A binder for this site on the Ubiquitin Mut7-C domain-containing protein from Bacillota faced a mixed chemical problem. Exposed leucines and isoleucines offered greasy surface to bury, but lay among acidic and basic side chains that are costly to strip of water.

Target sequence: MLITIELKGQLIWCVDKKKTIPIETFEGNLKDLIILLRLPESEIGMILVNQKKEPLSYCVKDNDHIIIVPVVGGG

Starting antibody Fv: VH: QVQLQQSAAELARPGASVKMSCKASGYTFTKFLMHWVKQRPGQGLEWIGYIDPENGETEYNQNFKDKTTLTADKSSSTAYMQLNSLTSEDSAVYYCARSLELQPFTYWGQGTLVTVSA VL: DIVLTQSPASLAVSLGQRATISCRASESFTGNSFFQFNWFQQTPGQPPKLLIYGASFLKSGVPARFSGSGSGTDFSLNIHPMEEDDTAMYFCQQYLGYIWTFGGGTKLEIK

This is the structural model for those sequences.
Amino acid sequence: MLITIELKGQLIWCVDKKKTIPIETFEGNLKDLIILLRLPESEIGMILVNQKKEPLSYCVKDNDHIIIVPVVGGG
Amino acid sequence: QVQLQQSAAELARPGASVKMSCKASGYTFTKFLMHWVKQRPGQGLEWIGYIDPENGETEYNQNFKDKTTLTADKSSSTAYMQLNSLTSEDSAVYYCARSLELQPFTYWGQGTLVTVSA
Amino acid sequence: DIVLTQSPASLAVSLGQRATISCRASESFTGNSFFQFNWFQQTPGQPPKLLIYGASFLKSGVPARFSGSGSGTDFSLNIHPMEEDDTAMYFCQQYLGYIWTFGGGTKLEIK
């Protein structure tokens, strides 16, 4: 399974400033994914999968393009 | 289906060189790193190095830097490893393995046995 | 140099019991550690197979009786219950500083 993860704003600092991360081996839901990436859940505003907002319970699928958007902090 | 097909076993004399191949199929060859790993009989695994087939860049384990040369041919989707100045310490099975960037080695070739004997 | 020390080197476990394999790294990764610590299984005559990635995430198709844990420099692989198919060599692996290092391996057998 191959997926692409795009991090927005300050979240890129949590993964060594990488904006886009391709992942080959992952299986699980979005909560499992943010744990793998070591992203603090409190800093995540929403997650888009293929341009649609999805809950953390969403099960990731092959070829998903996942955008993780931080909480809005003023601009 | 992702497959890594390695070349046949090699029998060589001390001081010679061998060049083995790892032919990739079922994926875009240039999008993934190709690693090489040594395993002596009944022993552990040693990472040798990788090549990025897109641009030919290599990274080597320091212990193998003067022993090995990694190359890749985009047109045939084949990675190569050459071992130089063979000694009995080079007798081992050599694996190729694929990774996406710095991610785990998910696909492995079947291995190429190199036997160095007088 | 980065060294991974596996223990024990050999382990015999009765069917249905728990097998525990330890791996200690000489250096810990201080950044994001996803994908930096992995476990491989190797049965005789076969290439290694990825078992666990990111210290604790099971590769697709790996049975739930396998589990991984640990952080920093100390990591463990657990198999419970032990089954006949689990007889194999097990290797830990660390990525640090653009270098991949394997542990020395643990031979696991049915007692």

Binder residues are marked HC (heavy chain) or LC (light chain) and numbered sequentially along each chain; unmarked residues are the target's. Each step was compared with the incumbent, the best design so far. All structures and outcomes were computed, and only experiments could confirm them.

## Step 1: HC L33E, L102I; LC F29D, S56M

Compared with the starting design, the binder carrying HC L33E and L102I with LC F29D and S56M showed a predicted gain in affinity, becoming the incumbent. None of the original residues had held a steady contact. Now HC Ile102, in CDR-H3, packed against Ile21, Ile23 and Leu36, while LC Asp29, in CDR-L1, formed a salt bridge with Arg38. Both suited their partners, though no substitution could be credited individually.

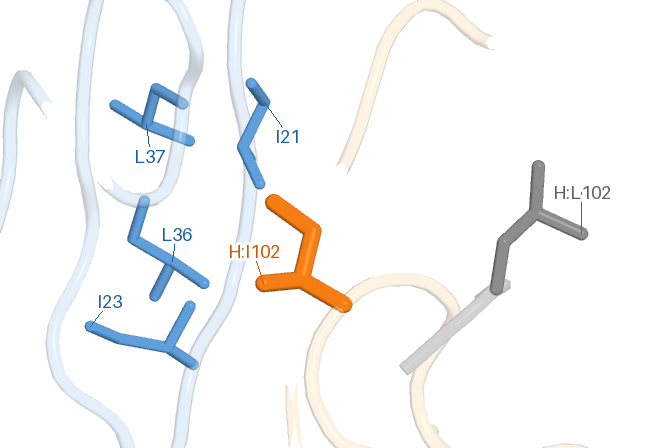
HC L102I near Ile21, Ile23, Leu36 and Leu37, with the old side chain gray, the new one orange and target residues blue. Only one of the repeated predictions is pictured each time, with dashes for its possible hydrogen bonds; the discussion ignores those that don't recur across predictions.

## Step 2: HC E101Q, LC F57Y

Next came HC E101Q with LC F57Y, which badly hurt predicted binding. HC Glu101 had paired with Lys18 while sitting near the like-charged Asp16. LC Phe57, in CDR-L2, had rested against Phe26, Asp32, Ile35 and Leu36. The variant could not be placed reliably, leaving either substitution a suspect.

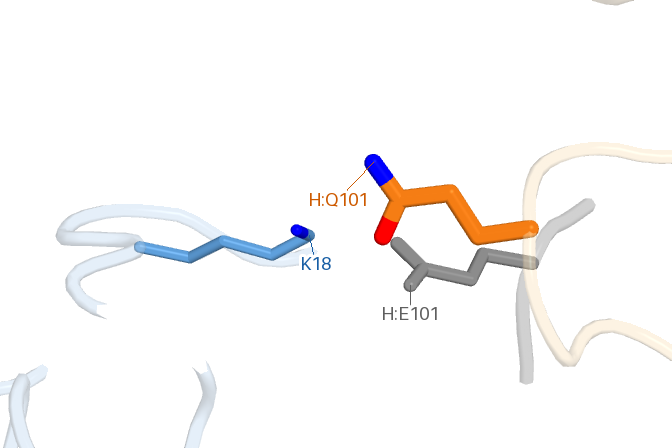
HC E101Q beside Lys18, overlaid on the incumbent's pose.

## Step 3: HC R98Q

Engineered into the incumbent, HC R98Q loosened modelled binding. The CDR-H3 arginine had formed a salt bridge with Glu24, which neutral glutamine cannot reproduce. That probably explained the loss, although the variant's pose was uncertain.

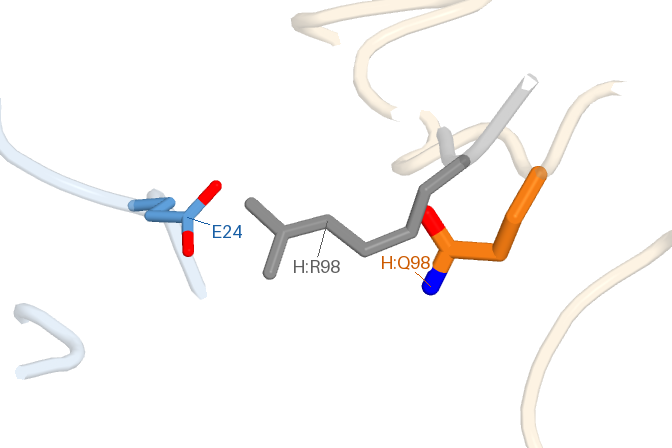
HC R98Q beside Glu24.

## Step 4: HC Y107K

The HC Y107K variant was computed to perform on par with the incumbent and was not kept. This CDR-H3 tyrosine had only grazed Glu24, and lysine made no lasting contact. A positive charge near an acid was evidently not enough.

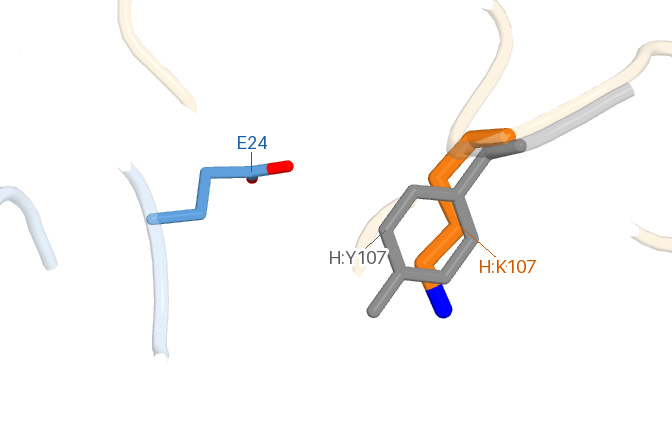
HC Y107K near Glu24.

## Step 5: LC N32G, F35T

On this prediction, LC N32G with F35T left binding about the same, so the incumbent stayed. In CDR-L1, LC Gly32 preserved the asparagine's backbone hydrogen bond to Arg38. LC Thr35 replaced aromatic packing on that arginine with a hydrogen bond, possibly an even trade.

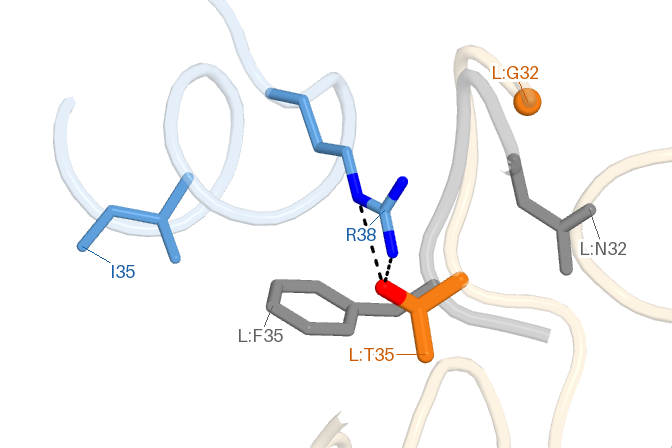
LC N32G and F35T near Ile35 and Arg38.

## Step 6: LC N32G, Q36M

With LC N32G and Q36M in place, the binder was expected to bind much as before, and the pair was set aside. The backbone bond to Arg38 again survived, and neither glutamine nor methionine at LC position 36 engaged the target steadily.

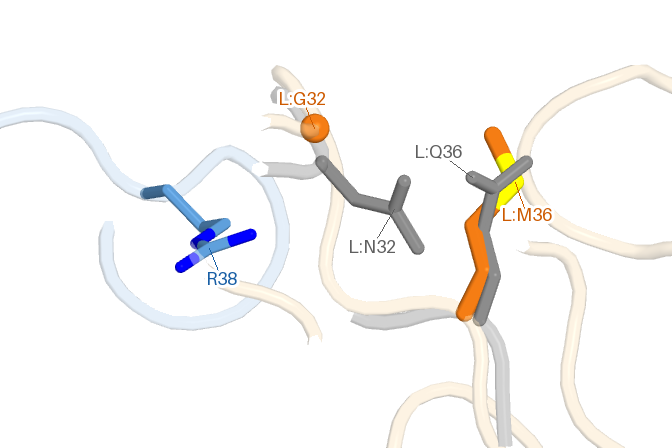
LC N32G and Q36M near Arg38.

## Step 7: LC Y53W

Relative to the incumbent, the binder carrying LC Y53W showed a large predicted loss of affinity. This framework tyrosine had packed against Leu36. No dependable pose emerged with tryptophan, whose larger ring system may not have fitted the space.

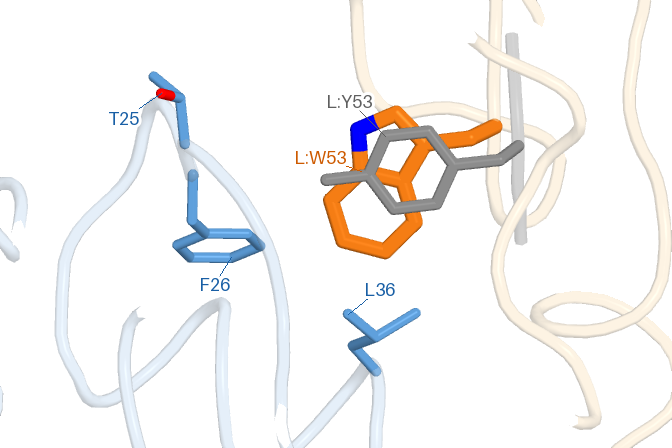
LC Y53W near Thr25, Phe26 and Leu36, overlaid on the incumbent's pose.

## Step 8: HC L100V

The next substitution, HC L100V, hurt computed binding. The CDR-H3 leucine had lain against Pro22 and Ile23. The variant's placement was uncertain, but valine is shorter and branches closer to the backbone, so it may have fallen short of that surface.

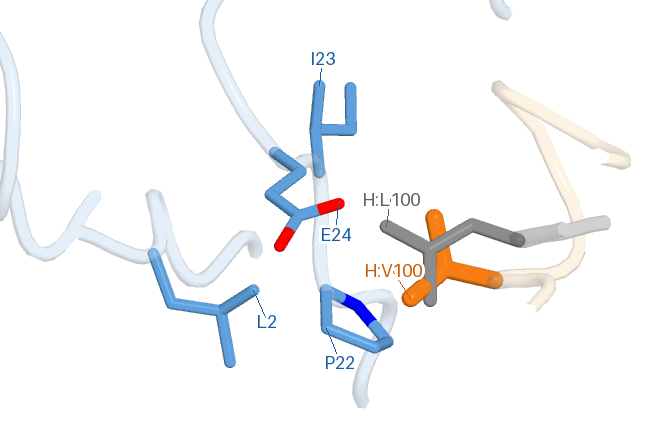
HC L100V near Leu2, Pro22, Ile23 and Glu24.

## Step 9: HC E101P

Introduced into the incumbent, HC E101P tightened predicted binding and was carried forward. Proline made no steady contact, giving up the salt bridge to Lys18 but also removing the negative charge near Asp16. Relief of that repulsion, or a stiffer CDR-H3, may have outweighed the loss. The dispensable bridge also shifted suspicion for step 2 toward LC F57Y.

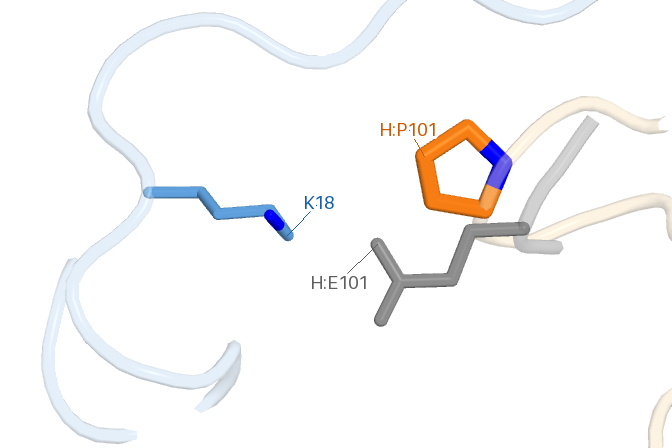
HC E101P beside Lys18.

## Step 10: LC F57L

The LC F57L variant performed far worse than the incumbent in the model. Phenylalanine had spanned Phe26, Asp32, Ile35 and Leu36, whereas leucine reached only Leu36. The patch appeared to need the broad, flat ring as well as hydrophobicity.

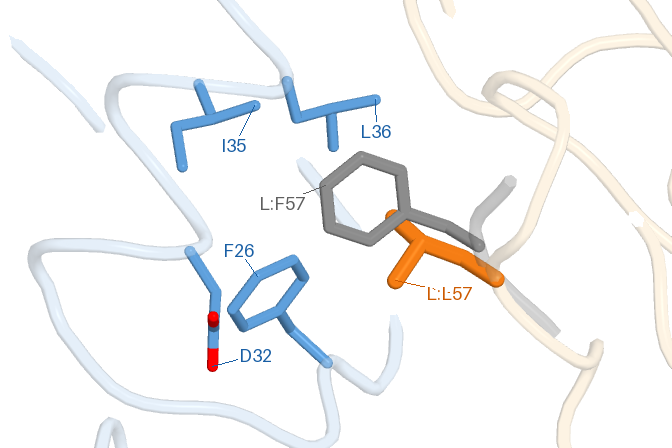
LC F57L near Phe26, Asp32, Ile35 and Leu36.

## Step 11: LC Q36M

On this prediction, LC Q36M alone made binding stronger, and it joined the incumbent. Unlike glutamine, methionine brushed the target's Leu36. Elsewhere, HC Pro101 settled against Lys18, while LC Phe34 left Lys18 and gained a backbone hydrogen bond to Asp16, suggesting an indirect benefit. The neutral result in step 6 had included LC N32G and preceded HC E101P, so context may have mattered.

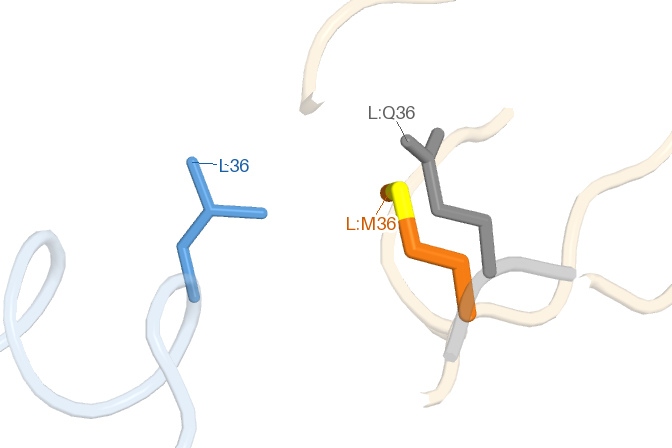
LC Q36M near the target's Leu36.

## Step 12: LC T30S, F35T

With LC T30S and F35T in place, the binder plausibly bound better, by computation, and both were retained. LC position 30 remained out of contact, and LC Thr35 only skimmed Arg38, where phenylalanine had packed. LC Ser60 gained packing on Thr25, while the LC Phe34 bond to Asp16 disappeared. These contacts did not clearly explain the gain.

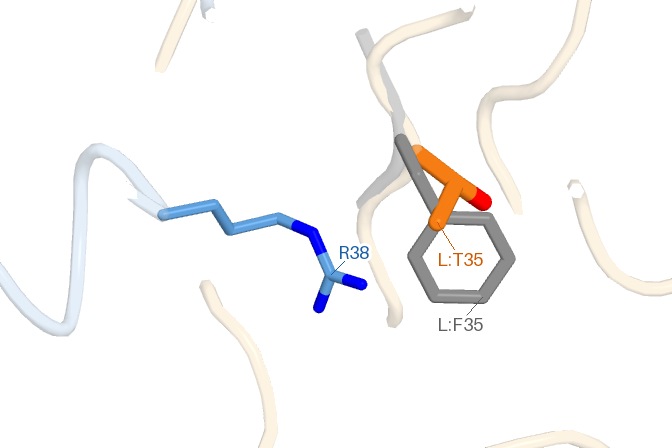
LC F35T beside Arg38.

## Step 13: LC W100Y

Compared with the incumbent, the binder carrying LC W100Y showed essentially no change in predicted affinity and was not adopted. Neither aromatic residue at this CDR-L3 position held a contact with the target, and losses elsewhere, including HC Ile102 against Leu37, carried no apparent cost.

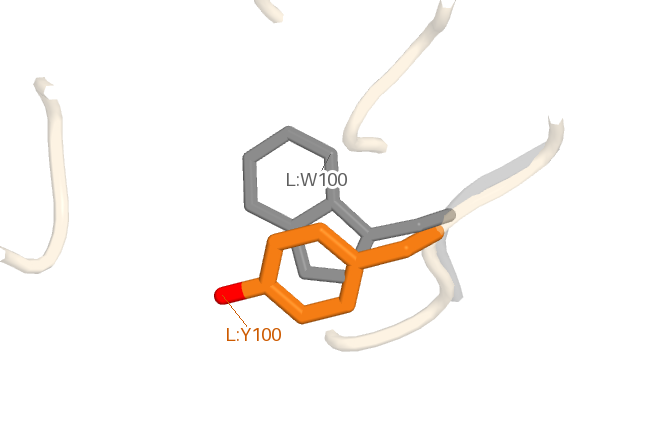
LC W100Y, with no target residue close enough to draw.

## Step 14: HC R98E, LC G54Y

Then came HC R98E with LC G54Y, which severely hurt modelled binding and gave no trustworthy pose. Glutamate put a like charge where arginine had paired with Glu24, and tyrosine added bulk where a CDR-L2 glycine had just reached Leu36. Repulsion, crowding or both could have been responsible.

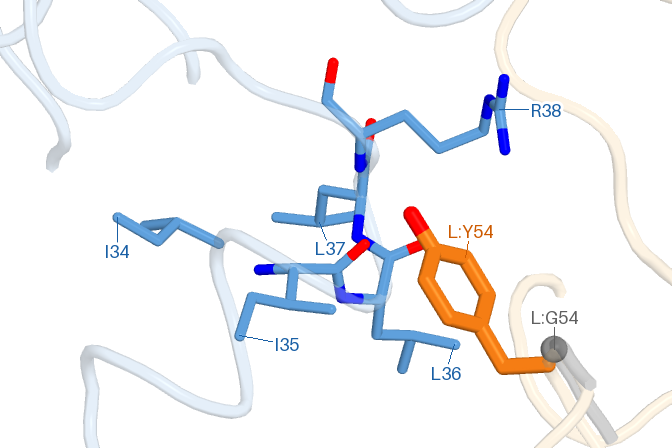
LC G54Y near Ile34, Ile35, Leu36, Leu37 and Arg38, overlaid on the incumbent's pose.

## Step 15: LC F34I, M36L, Y53M, F57L

Built into the incumbent together, LC F34I, M36L, Y53M and F57L greatly loosened predicted binding, leaving the pose unresolved. They removed the rings that had covered Val15, Leu37 and Arg38 (LC Phe34), Leu36 (LC Tyr53) and the Phe26 patch (LC Phe57). LC F57L had been very damaging alone, so the others could not be judged.

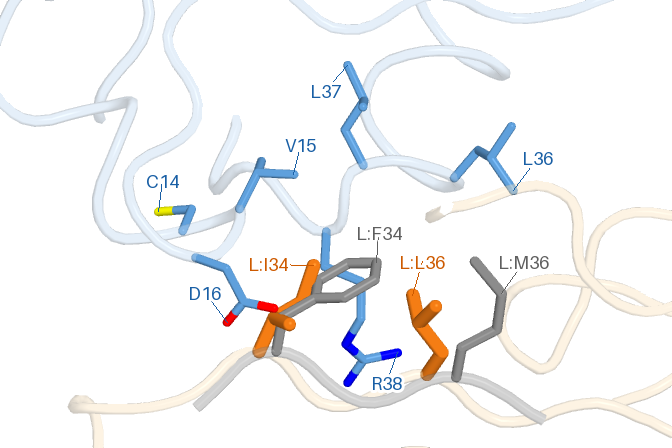
LC F34I and M36L near the target's Cys14, Val15, Asp16, Leu36, Leu37 and Arg38.

## Step 16: HC E57D

The HC E57D variant was predicted to perform on par with the incumbent, which stayed. Shortening this CDR-H2 acid probably mattered little because neither form engaged the target.

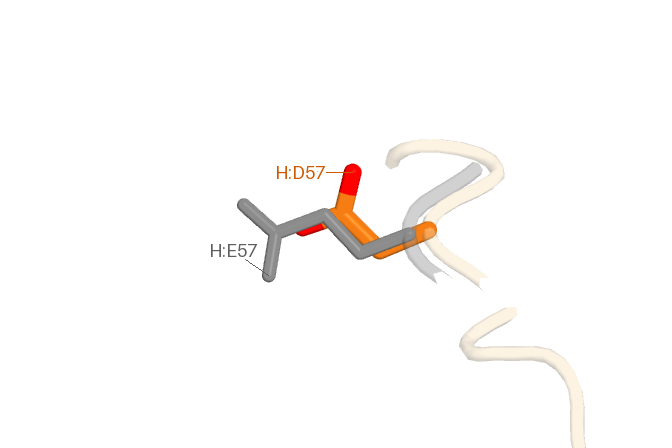
HC E57D, with no target residue close enough to draw.

## The resulting design

The best design came from step 12 and carried HC L33E, E101P and L102I with LC F29D, T30S, F35T, Q36M and S56M. It was predicted to bind far better than the start, with a confidently modelled interface.

Final sequence: VH: QVQLQQSAAELARPGASVKMSCKASGYTFTKFEMHWVKQRPGQGLEWIGYIDPENGETEYNQNFKDKTTLTADKSSSTAYMQLNSLTSEDSAVYYCARSLPIQPFTYWGQGTLVTVSA VL: DIVLTQSPASLAVSLGQRATISCRASESDSGNSFTMFNWFQQTPGQPPKLLIYGAMFLKSGVPARFSGSGSGTDFSLNIHPMEEDDTAMYFCQQYLGYIWTFGGGTKLEIK

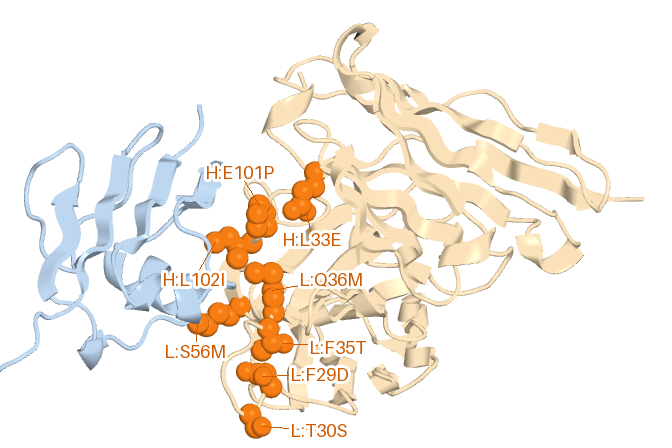
The final complex, with the target pale blue, the binder pale orange and side chains differing from the start as orange spheres.

## What the target wants

The predictions favored a closely fitted hydrophobic interface anchored by a salt bridge. In CDR-H3, that meant HC Arg98 paired with Glu24, leucine's reach at HC position 100 over Pro22 and Ile23, and proline rather than glutamate at HC position 101. HC Ile102 covered Ile21, Ile23 and Leu37, and HC Gln103 hydrogen-bonded to the backbone of Glu24 and Thr25, though neither was tested alone.

On the light chain, the models favored LC Phe57 across Phe26, Asp32, Ile35 and Leu36, with LC Tyr53 and LC Met36 also near the target's Leu36. LC Phe34 covered Val15, Leu37 and Arg38, although its need for a ring remained unproven. The predictions argued against removing the positive charge opposite Glu24, shortening HC Leu100, enlarging LC Tyr53 or exchanging the LC Phe57 ring for an aliphatic side chain.